Target, a DUF2147 domain-containing protein from Azospirillum, possibly one domain of it: MLRSVVIAVGCLALVRLPGTASAADLQGVWLTADKDAVLRITRCANRFCGRIIWLENATDRSGSPRLDQKNPDPAKQAQRICGLVVITGLTPVGPDRWDGSVYNPQDGQTYSGSITVLSDESLRVRAYIGLPIFGRSETWTRVNGSSANEIEYKCRSHG
Starting design, a nanobody numbered sequentially along the chain: DVQLVESGGGLVQAGGSLGLSCAASGTISSIYAMGWYRQAPGKQREMVATSNQFGTPTYADSAKGRFTISRDNAKNTVYLQMNSLKPEDTAVYYCNYLAPRSFFSGTDYWGQGTQVTVSS

Here is the predicted structure of the unmutated complex.
């Protein structure tokens, strides 16, 4: 007897549900709220990660690259801040939300992070320690264009 | 600009206690973090204790249970109470002030440091 299982393939073009975001909406190049950093979010293994690809202030007052000097691991304290992966382990936890970790080289602390896709052009990014109510949020905006890596937003474009 | 004045360093015997203070003055942000770092000769600077912009403390493993960070926001001053001091705590202690803006940007300032010496 032929089993007509073939078509349950009608995975059916779940074309779009309202209020759901995809990994493609999360990935890309993102400008921070104060326009002083740009991050790239890409897939890394089974998760998503965010790398700093540009900082407005990538050097200290002597003109040397800013280093990750507050990192709790002494072996990492000589790393340049610009170019670091600072968001890791982003996994979906809702229809438009990913949770992960946010390392902040400004204070050397790792925060719990939550990214909500607000639209194809904006993210709400929240970081906190302990309870989510004690966190801080900001809105990131998408940087358009394939040239984001080449000219305008590169860690080495300042000099 | 922000200026930081550390005080309270000195010489103390092992097992003793010492209190550090750091007062911030100048253009003080309504939201800021402060903390203590130290650097022993031949070593890199390391975090000792911080009080973030919400007042939540974080301690290095070497400081837990012996050191206490506290803040007086009215005076823009952070304190480090150091108890049960060991010779390994000998270092220059630096105050740090951080005014965050976005998650990955902000302005921080460092004090000139105060020497803590623990004799055995």
């Amino acid at each position: 007897m032929l089993r007509s299982v073939v078509i349950a393939v009608g995975c059916l073009a779940l074309v779009r549900l309202p209020g759901t975001a995809s990994a493609a909406d999360l990935q890309g190049v993102w400008l921070t709220a104060d326009k002083d950093a740009v991050l790239r979010i890409t897939r890394c293994a089974n998760r998503f990660c965010g790398r700093i690809i540009w900082l407005e202030n990538a050097t200290d007052r002597s003109g040397s690259p800013r280093l990750d000097q507050k990192n709790p691991d002494p072996a990492k304290q000589a790393q340049r801040i610009c170019g670091l992966v600072v968001i890791t382990g982003l996994t979906p936890v809702g229809p438009d939300r990913w949770d992960g970790s946010v390392y902040n080289p400004q204070d050397g602390q790792t925060y719990s992070g939550s990214i909500t896709v607000l639209s194809d052009e904006s993210l709400r990014v929240r970081a906190y320690i302990g309870l989510p109510i004690f966190g801080r949020s900001e809105t990131w905006t998408r940087v358009n264009g394939s040239s984001a890596n080449e000219i305008e937003y590169k860690c080495r474009s300042h000099g | 600009d922000v200026q930081l004045v550390e005080s309270g360093g000195g010489l103390v015997q092992a097992g003793g206690s010492l209190g550090l203070s750091c007062a911030a003055s100048g253009t003080i942000s309504s939201i800021y973090a402060m903390g203590w770092y130290r650097q022993a000769p031949g070593k890199q600077r390391e975090m000792v204790a911080t009080s973030n912009q919400f007042g939540t403390p974080t301690y290095a493993d070497s400081a837990k249970g012996r050191f206490t960070i506290s803040r007086d926001n009215a005076k823009n001053t952070v304190y480090l109470q150091m108890n049960s001091l060991k010779p390994e705590d000998t270092a220059v202690y630096y105050c740090n002030y951080l005014a965050p803006r976005s998650f990955f940007s902000g302005t921080d300032y460092w004090g000139q440091g105060t020497q803590v010496t623990v004799s055995s």

All structures and binding effects here come from computation, with a model judging each interface; nothing has been measured.

The first candidate carries G106D, made on the starting design, which serves as the current lead. Gly106 sits in CDR3, where its backbone hydrogen-bonds to the target's Gln106. For G106D, binding to the target is predicted to be much lower, so the lead stays as it is. The model finds no reliable placement for Asp106, and its contacts cannot be read. A likely reason is size: glycine has no side chain, and there may be no room for one here.

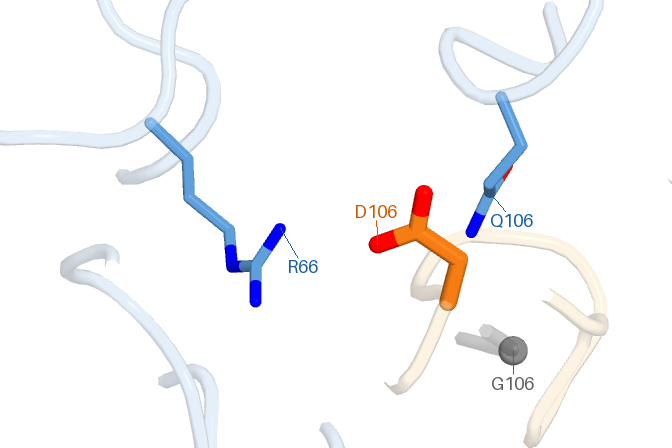
Close-up of G106D with the target's Arg66 and Gln106; the old side chain is gray, the new one orange and the target's residues blue. In every panel, a dashed line is a polar contact in that particular model; the text goes by what most predictions agree on, which may be fewer bonds.

The next candidate carries S102R, also in CDR3. In the current lead, Ser102 rests against the target's Thr32, hydrogen-bonds to its Asp36, and makes a backbone hydrogen bond to its Arg136. Incorporating S102R is predicted to reduce affinity, and the mutation is dropped. Arg102 has no dependable modelled position. Arginine is far larger than serine, so it probably fits poorly in a spot that suits a small polar side chain, even with acidic target residues nearby.

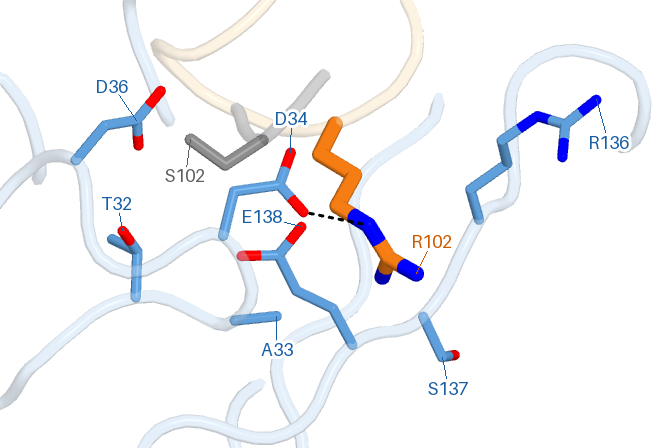
Close-up of S102R with the target's Thr32, Ala33, Asp34, Asp36, Arg136, Ser137 and Glu138.

G106F returns to the CDR3 glycine whose backbone hydrogen-bonds to the target's Gln106, this time placing a large aromatic ring there. After G106F, the predicted affinity for the target is much lower, and the current lead is kept. Phe106 cannot be placed with confidence either. An acidic and an aromatic side chain both fail at this position, which again points to bulk as the probable problem.

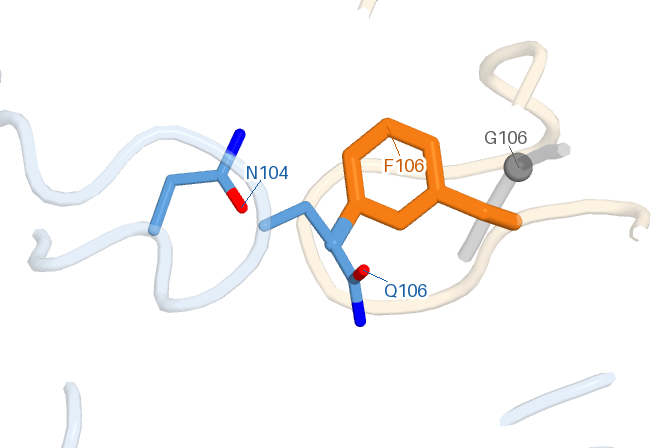
Close-up of G106F with the target's Asn104 and Gln106.

F104I changes a CDR3 phenylalanine that is buried against the target's Leu39, Ile52, Val86, Ile87, Val102 and Trp140. With F104I applied, binding to the target is presumably reduced, according to the model, and Phe104 stays in the lead. Ile104 still meets Leu39, Ile52 and Val86 but no longer reaches the other three. Nearby, Ser102 loses its hydrogen bond to the target's Asp36, Ser105 its packing against Asp36, and Gly106 its backbone hydrogen bond to Gln106. Isoleucine is greasy but smaller than phenylalanine and lacks its ring, so it likely fills this hydrophobic pocket less well.

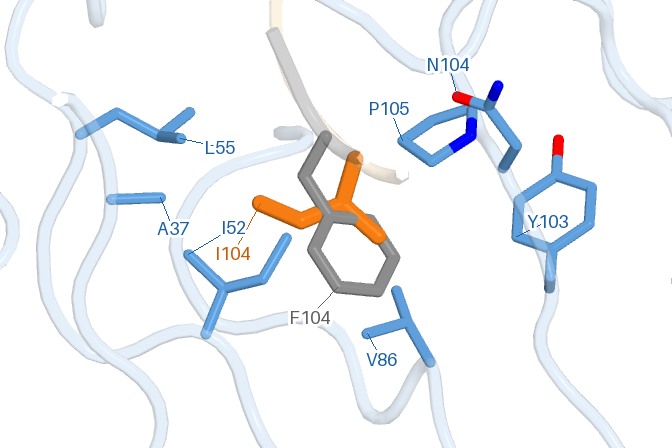
Close-up of F104I with the target's Ala37, Ile52, Leu55, Val86, Tyr103, Asn104 and Pro105.

S105F affects the next CDR3 residue. Ser105 hydrogen-bonds to the target's Asp36 and lies against it. For S105F, binding to the target is predicted to be lower, and the current lead is unchanged. No trustworthy pose emerges for Phe105. Its side chain cannot hydrogen-bond, so it probably cannot replace what serine offers Asp36.

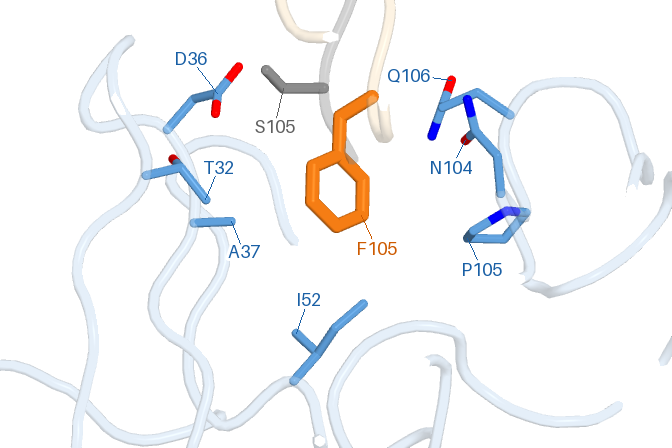
Close-up of S105F with the target's Thr32, Asp36, Ala37, Ile52, Asn104, Pro105 and Gln106.

T50D moves to CDR2, where Thr50 has no steady contact with the target. Incorporating T50D is predicted to boost affinity, and this candidate becomes the current lead. Asp50 forms a salt bridge with the target's Lys70 and packs against it, a natural pairing of opposite charges and the likely source of the gain. The surroundings shift too. Met47 now touches the target's Gln69, Gln53 hydrogen-bonds to Tyr111, and Phe54 meets Tyr111 but leaves Phe134. Tyr37 and Asn96 give up their contacts with Lys70.

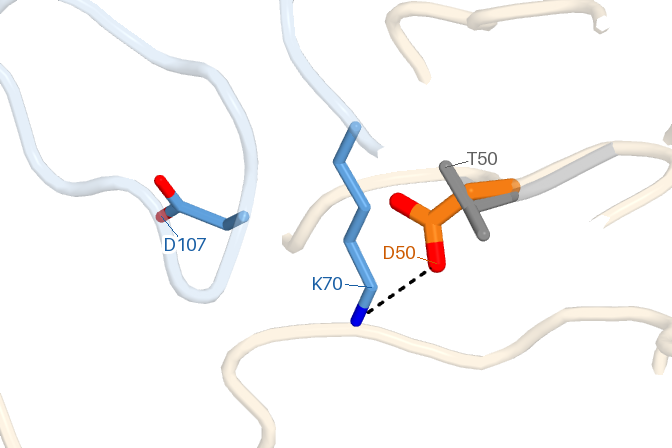
Close-up of T50D with the target's Lys70 and Asp107, the old binder laid onto the new pose.

S105N is made on the lead that now carries Asp50. Here the Ser105 side chain hydrogen-bonds to both the backbone and the side chain of the target's Asp36, and rests against that residue. After S105N, the predicted affinity for the target is lower, so Ser105 remains. Asn105 keeps the bond to Asp36's backbone and gains a hydrogen bond to the target's Asn57 and a backbone one to Gln106, but the bond to Asp36's side chain is gone. Elsewhere, Phe103 gains a backbone hydrogen bond to Gln106 and Trp110 touches Arg61, while Ser102 loses its backbone hydrogen bond to Asp34 and Phe104 its contact with Asn104. The weaker hold on Asp36 may matter, though with so many gains the contacts explain the result only in part.

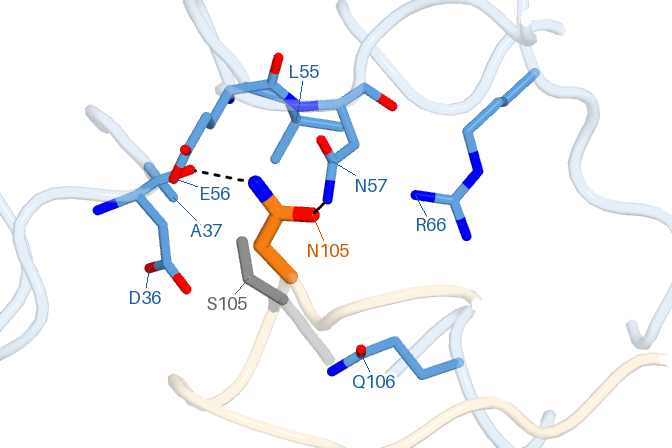
Close-up of S105N with the target's Asp36, Ala37, Leu55, Glu56, Asn57, Arg66 and Gln106.

F54M swaps a CDR2 phenylalanine that lies against the target's Tyr111 and Ile129. With F54M applied, binding to the target is presumably reduced in the model's view, and the current lead carries on with Phe54. Met54 keeps Ile129 but loses Tyr111. Methionine is hydrophobic but has no ring, so it is probably a poorer partner for the tyrosine.

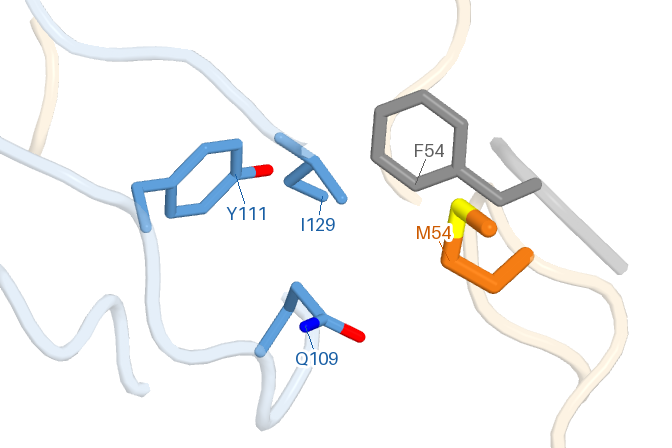
Close-up of F54M with the target's Gln109, Tyr111 and Ile129.

T58N alters another CDR2 residue, Thr58, which packs against the target's Lys70. For T58N, binding to the target is predicted to be lower, and the mutation is not kept. Asn58 has only marginal contact with Lys70 and Asp107. New contacts appear from Met47 to Lys70, Arg101 to Asp34 and Ser102 to Thr32, while Phe54 loses Ile129. Asparagine lacks threonine's methyl group, which may be why it packs less well against the lysine.

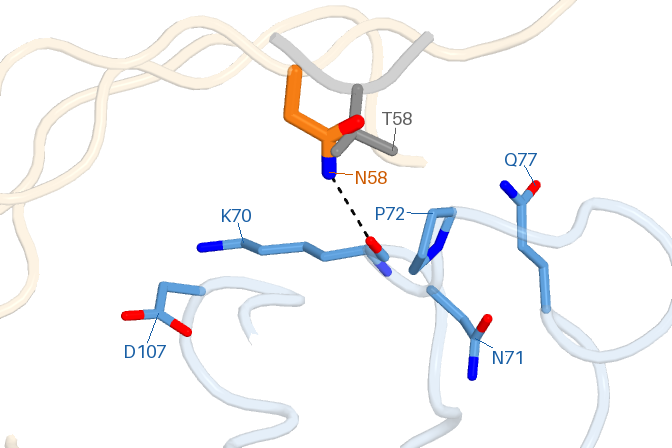
Close-up of T58N with the target's Lys70, Asn71, Pro72, Gln77 and Asp107.

N96H changes a residue at the start of CDR3. In the current lead, Asn96 only grazes the target's Lys70. Incorporating N96H is predicted to boost affinity by a large margin, and the new design takes over as the current lead. His96 itself has no steady contact with the target, and the only gain listed nearby is Ser102 against Thr32. The contacts do not explain an effect of this size.

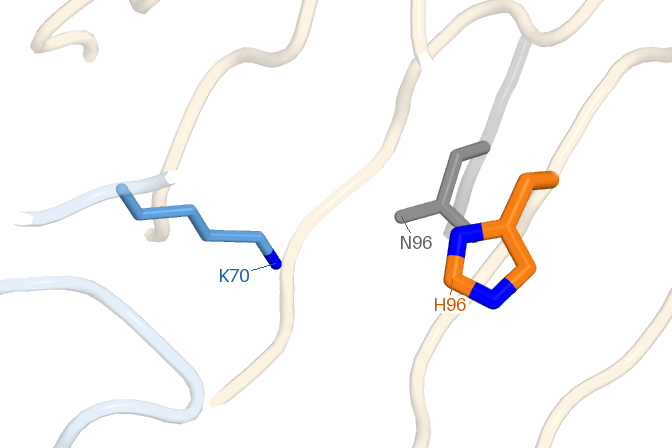
Close-up of N96H with the target's Lys70.

S102K is made on this new lead, in which Ser102 is well connected. Its side chain hydrogen-bonds to the target's Thr32 and Asp36 and to the backbone of Ala33 and Asp34, its own backbone bonds to Asp34, and it packs against Thr32. After S102K, the predicted affinity for the target is much lower, and Ser102 stays. Lys102 merely lies against Asp34. Arg101 loses its salt bridge and packing with Asp36, and Asn52 its contact with Asp107; small gains by Met47, Tyr59 and Asp61, at the target's Gln69, Gln77 and Pro74, do not make up for this. As with arginine, the long charged chain probably cannot replace serine's compact hydrogen bonding.

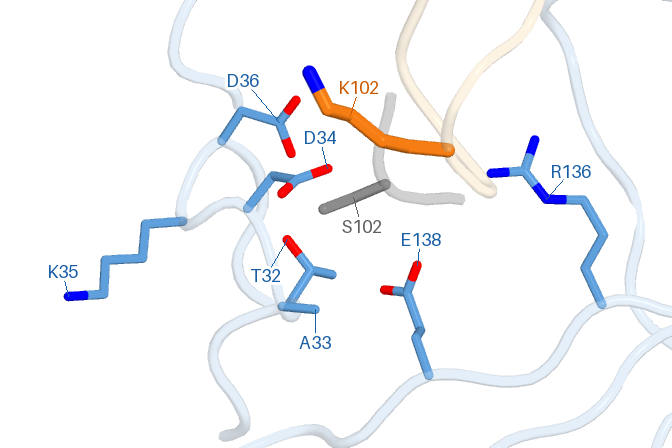
Close-up of S102K with the target's Thr32, Ala33, Asp34, Lys35, Asp36, Arg136 and Glu138.

P100M replaces a CDR3 proline that has no steady contact with the target. With P100M applied, binding to the target is presumably enhanced, by the model's estimate, and this design becomes the current lead. Met100 now packs against the target's Arg136. Methionine's longer, flexible side chain likely reaches a surface that proline does not.

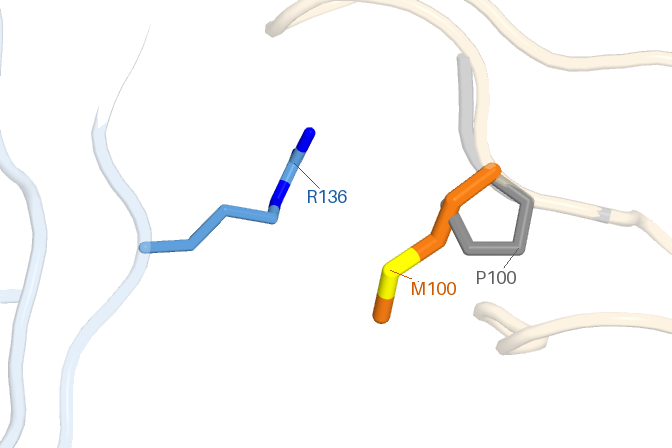
Close-up of P100M with the target's Arg136.

F103G removes the side chain of a central CDR3 residue. Phe103 packs against the target's Val125, Ala127, Arg136, Glu138 and Trp140, and its backbone hydrogen-bonds to Glu138. For F103G, binding to the target is predicted to be much lower, and the lead keeps its phenylalanine. The region around Gly103 is not modelled reliably. Glycine has no side chain to cover this surface, which is probably the main loss.

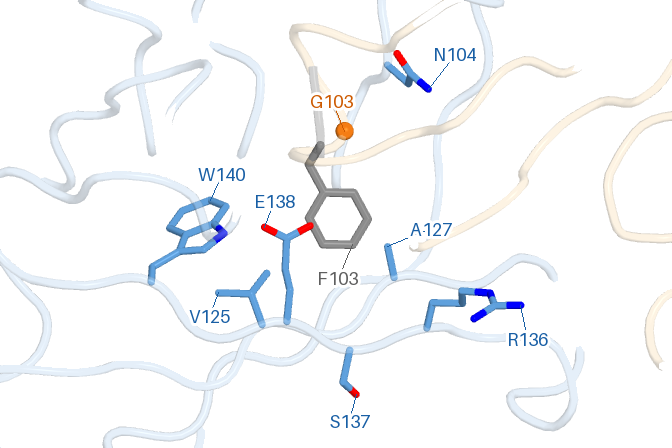
Close-up of F103G with the target's Asn104, Val125, Ala127, Arg136, Ser137, Glu138 and Trp140.

N52S shortens a CDR2 side chain. Asn52 hydrogen-bonds to the backbone of the target's Asp107 and packs against the same residue. Incorporating N52S is predicted to reduce affinity strongly, so Asn52 is retained. Ser52 has no dependable pose. Serine is also polar but shorter, and may not reach Asp107 as asparagine does.

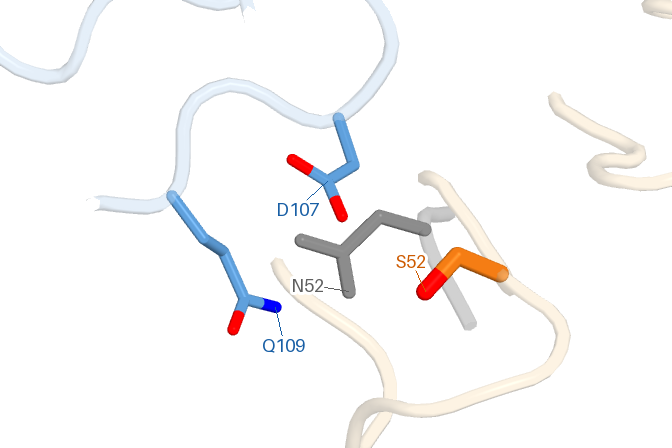
Close-up of N52S with the target's Asp107 and Gln109.

S105N appears again, now on the lead that also carries His96 and Met100. Ser105 still holds the target's Asp36 through hydrogen bonds to its backbone and side chain, and packs against it. After S105N, the predicted affinity for the target is much lower, and the current lead stands. This time Asn105 has no reliable placement. The drop is larger than on the earlier lead, and the contacts cannot say why, though serine's fit with Asp36 again seems hard to replace.

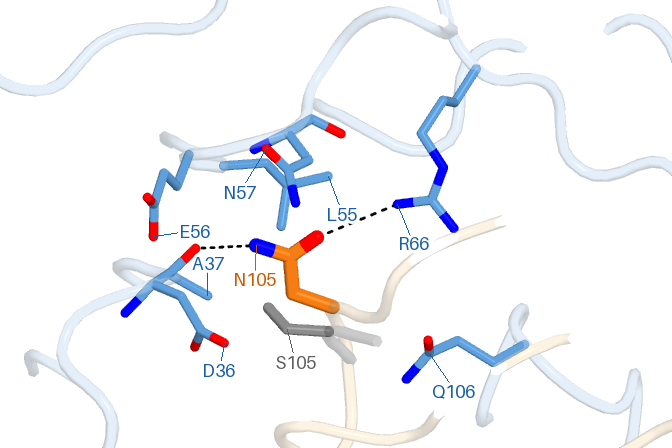
Close-up of S105N with the target's Asp36, Ala37, Leu55, Glu56, Asn57, Arg66 and Gln106.

The best design overall carries T50D, N96H and P100M, and its predicted binding is far stronger than that of the starting design: DVQLVESGGGLVQAGGSLGLSCAASGTISSIYAMGWYRQAPGKQREMVADSNQFGTPTYADSAKGRFTISRDNAKNTVYLQMNSLKPEDTAVYYCHYLAMRSFFSGTDYWGQGTQVTVSS

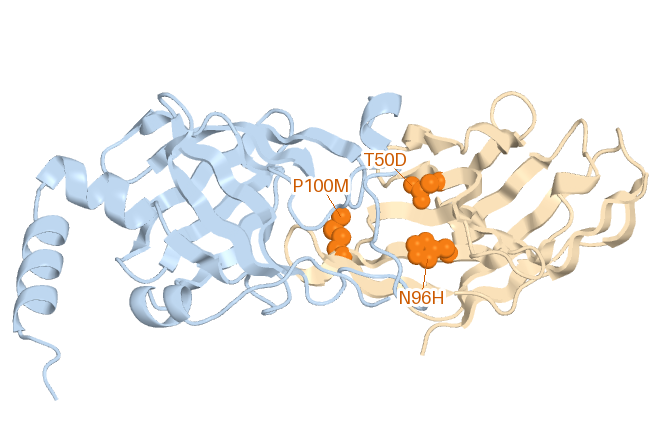
The whole final complex, with the target pale blue, the binder pale orange and the side chains that differ from the start shown as orange spheres.

For this target, the predictions favor a CDR3 that inserts aromatic side chains and surrounds them with small polar ones. Phe104 fills the hydrophobic pocket lined by the target's Leu39, Ile52, Val86, Ile87, Val102 and Trp140, and isoleucine is a weaker substitute. Phe103 covers the neighboring surface and should not be cut back to glycine; other large side chains are untested there. Positions 102 and 105 favor serine, which hydrogen-bonds to Asp36. Avoid lysine or arginine at 102, and phenylalanine or asparagine at 105. Position 106 favors glycine, since both aspartate and phenylalanine are predicted to hurt. Arg101, untested itself, forms salt bridges with the target's Asp36 and Glu56 in the final model.

In CDR2, an acidic residue at 50 suits the target's Lys70, and Thr58 packs against the same lysine better than asparagine does. Asn52 is favored over serine beside Asp107, and an aromatic residue at 54 over methionine beside Tyr111. Methionine at 100 is favored over proline, probably through contact with Arg136. Histidine at 96 is strongly favored over asparagine, but without a visible reason, so it is a result to note rather than a rule to generalize.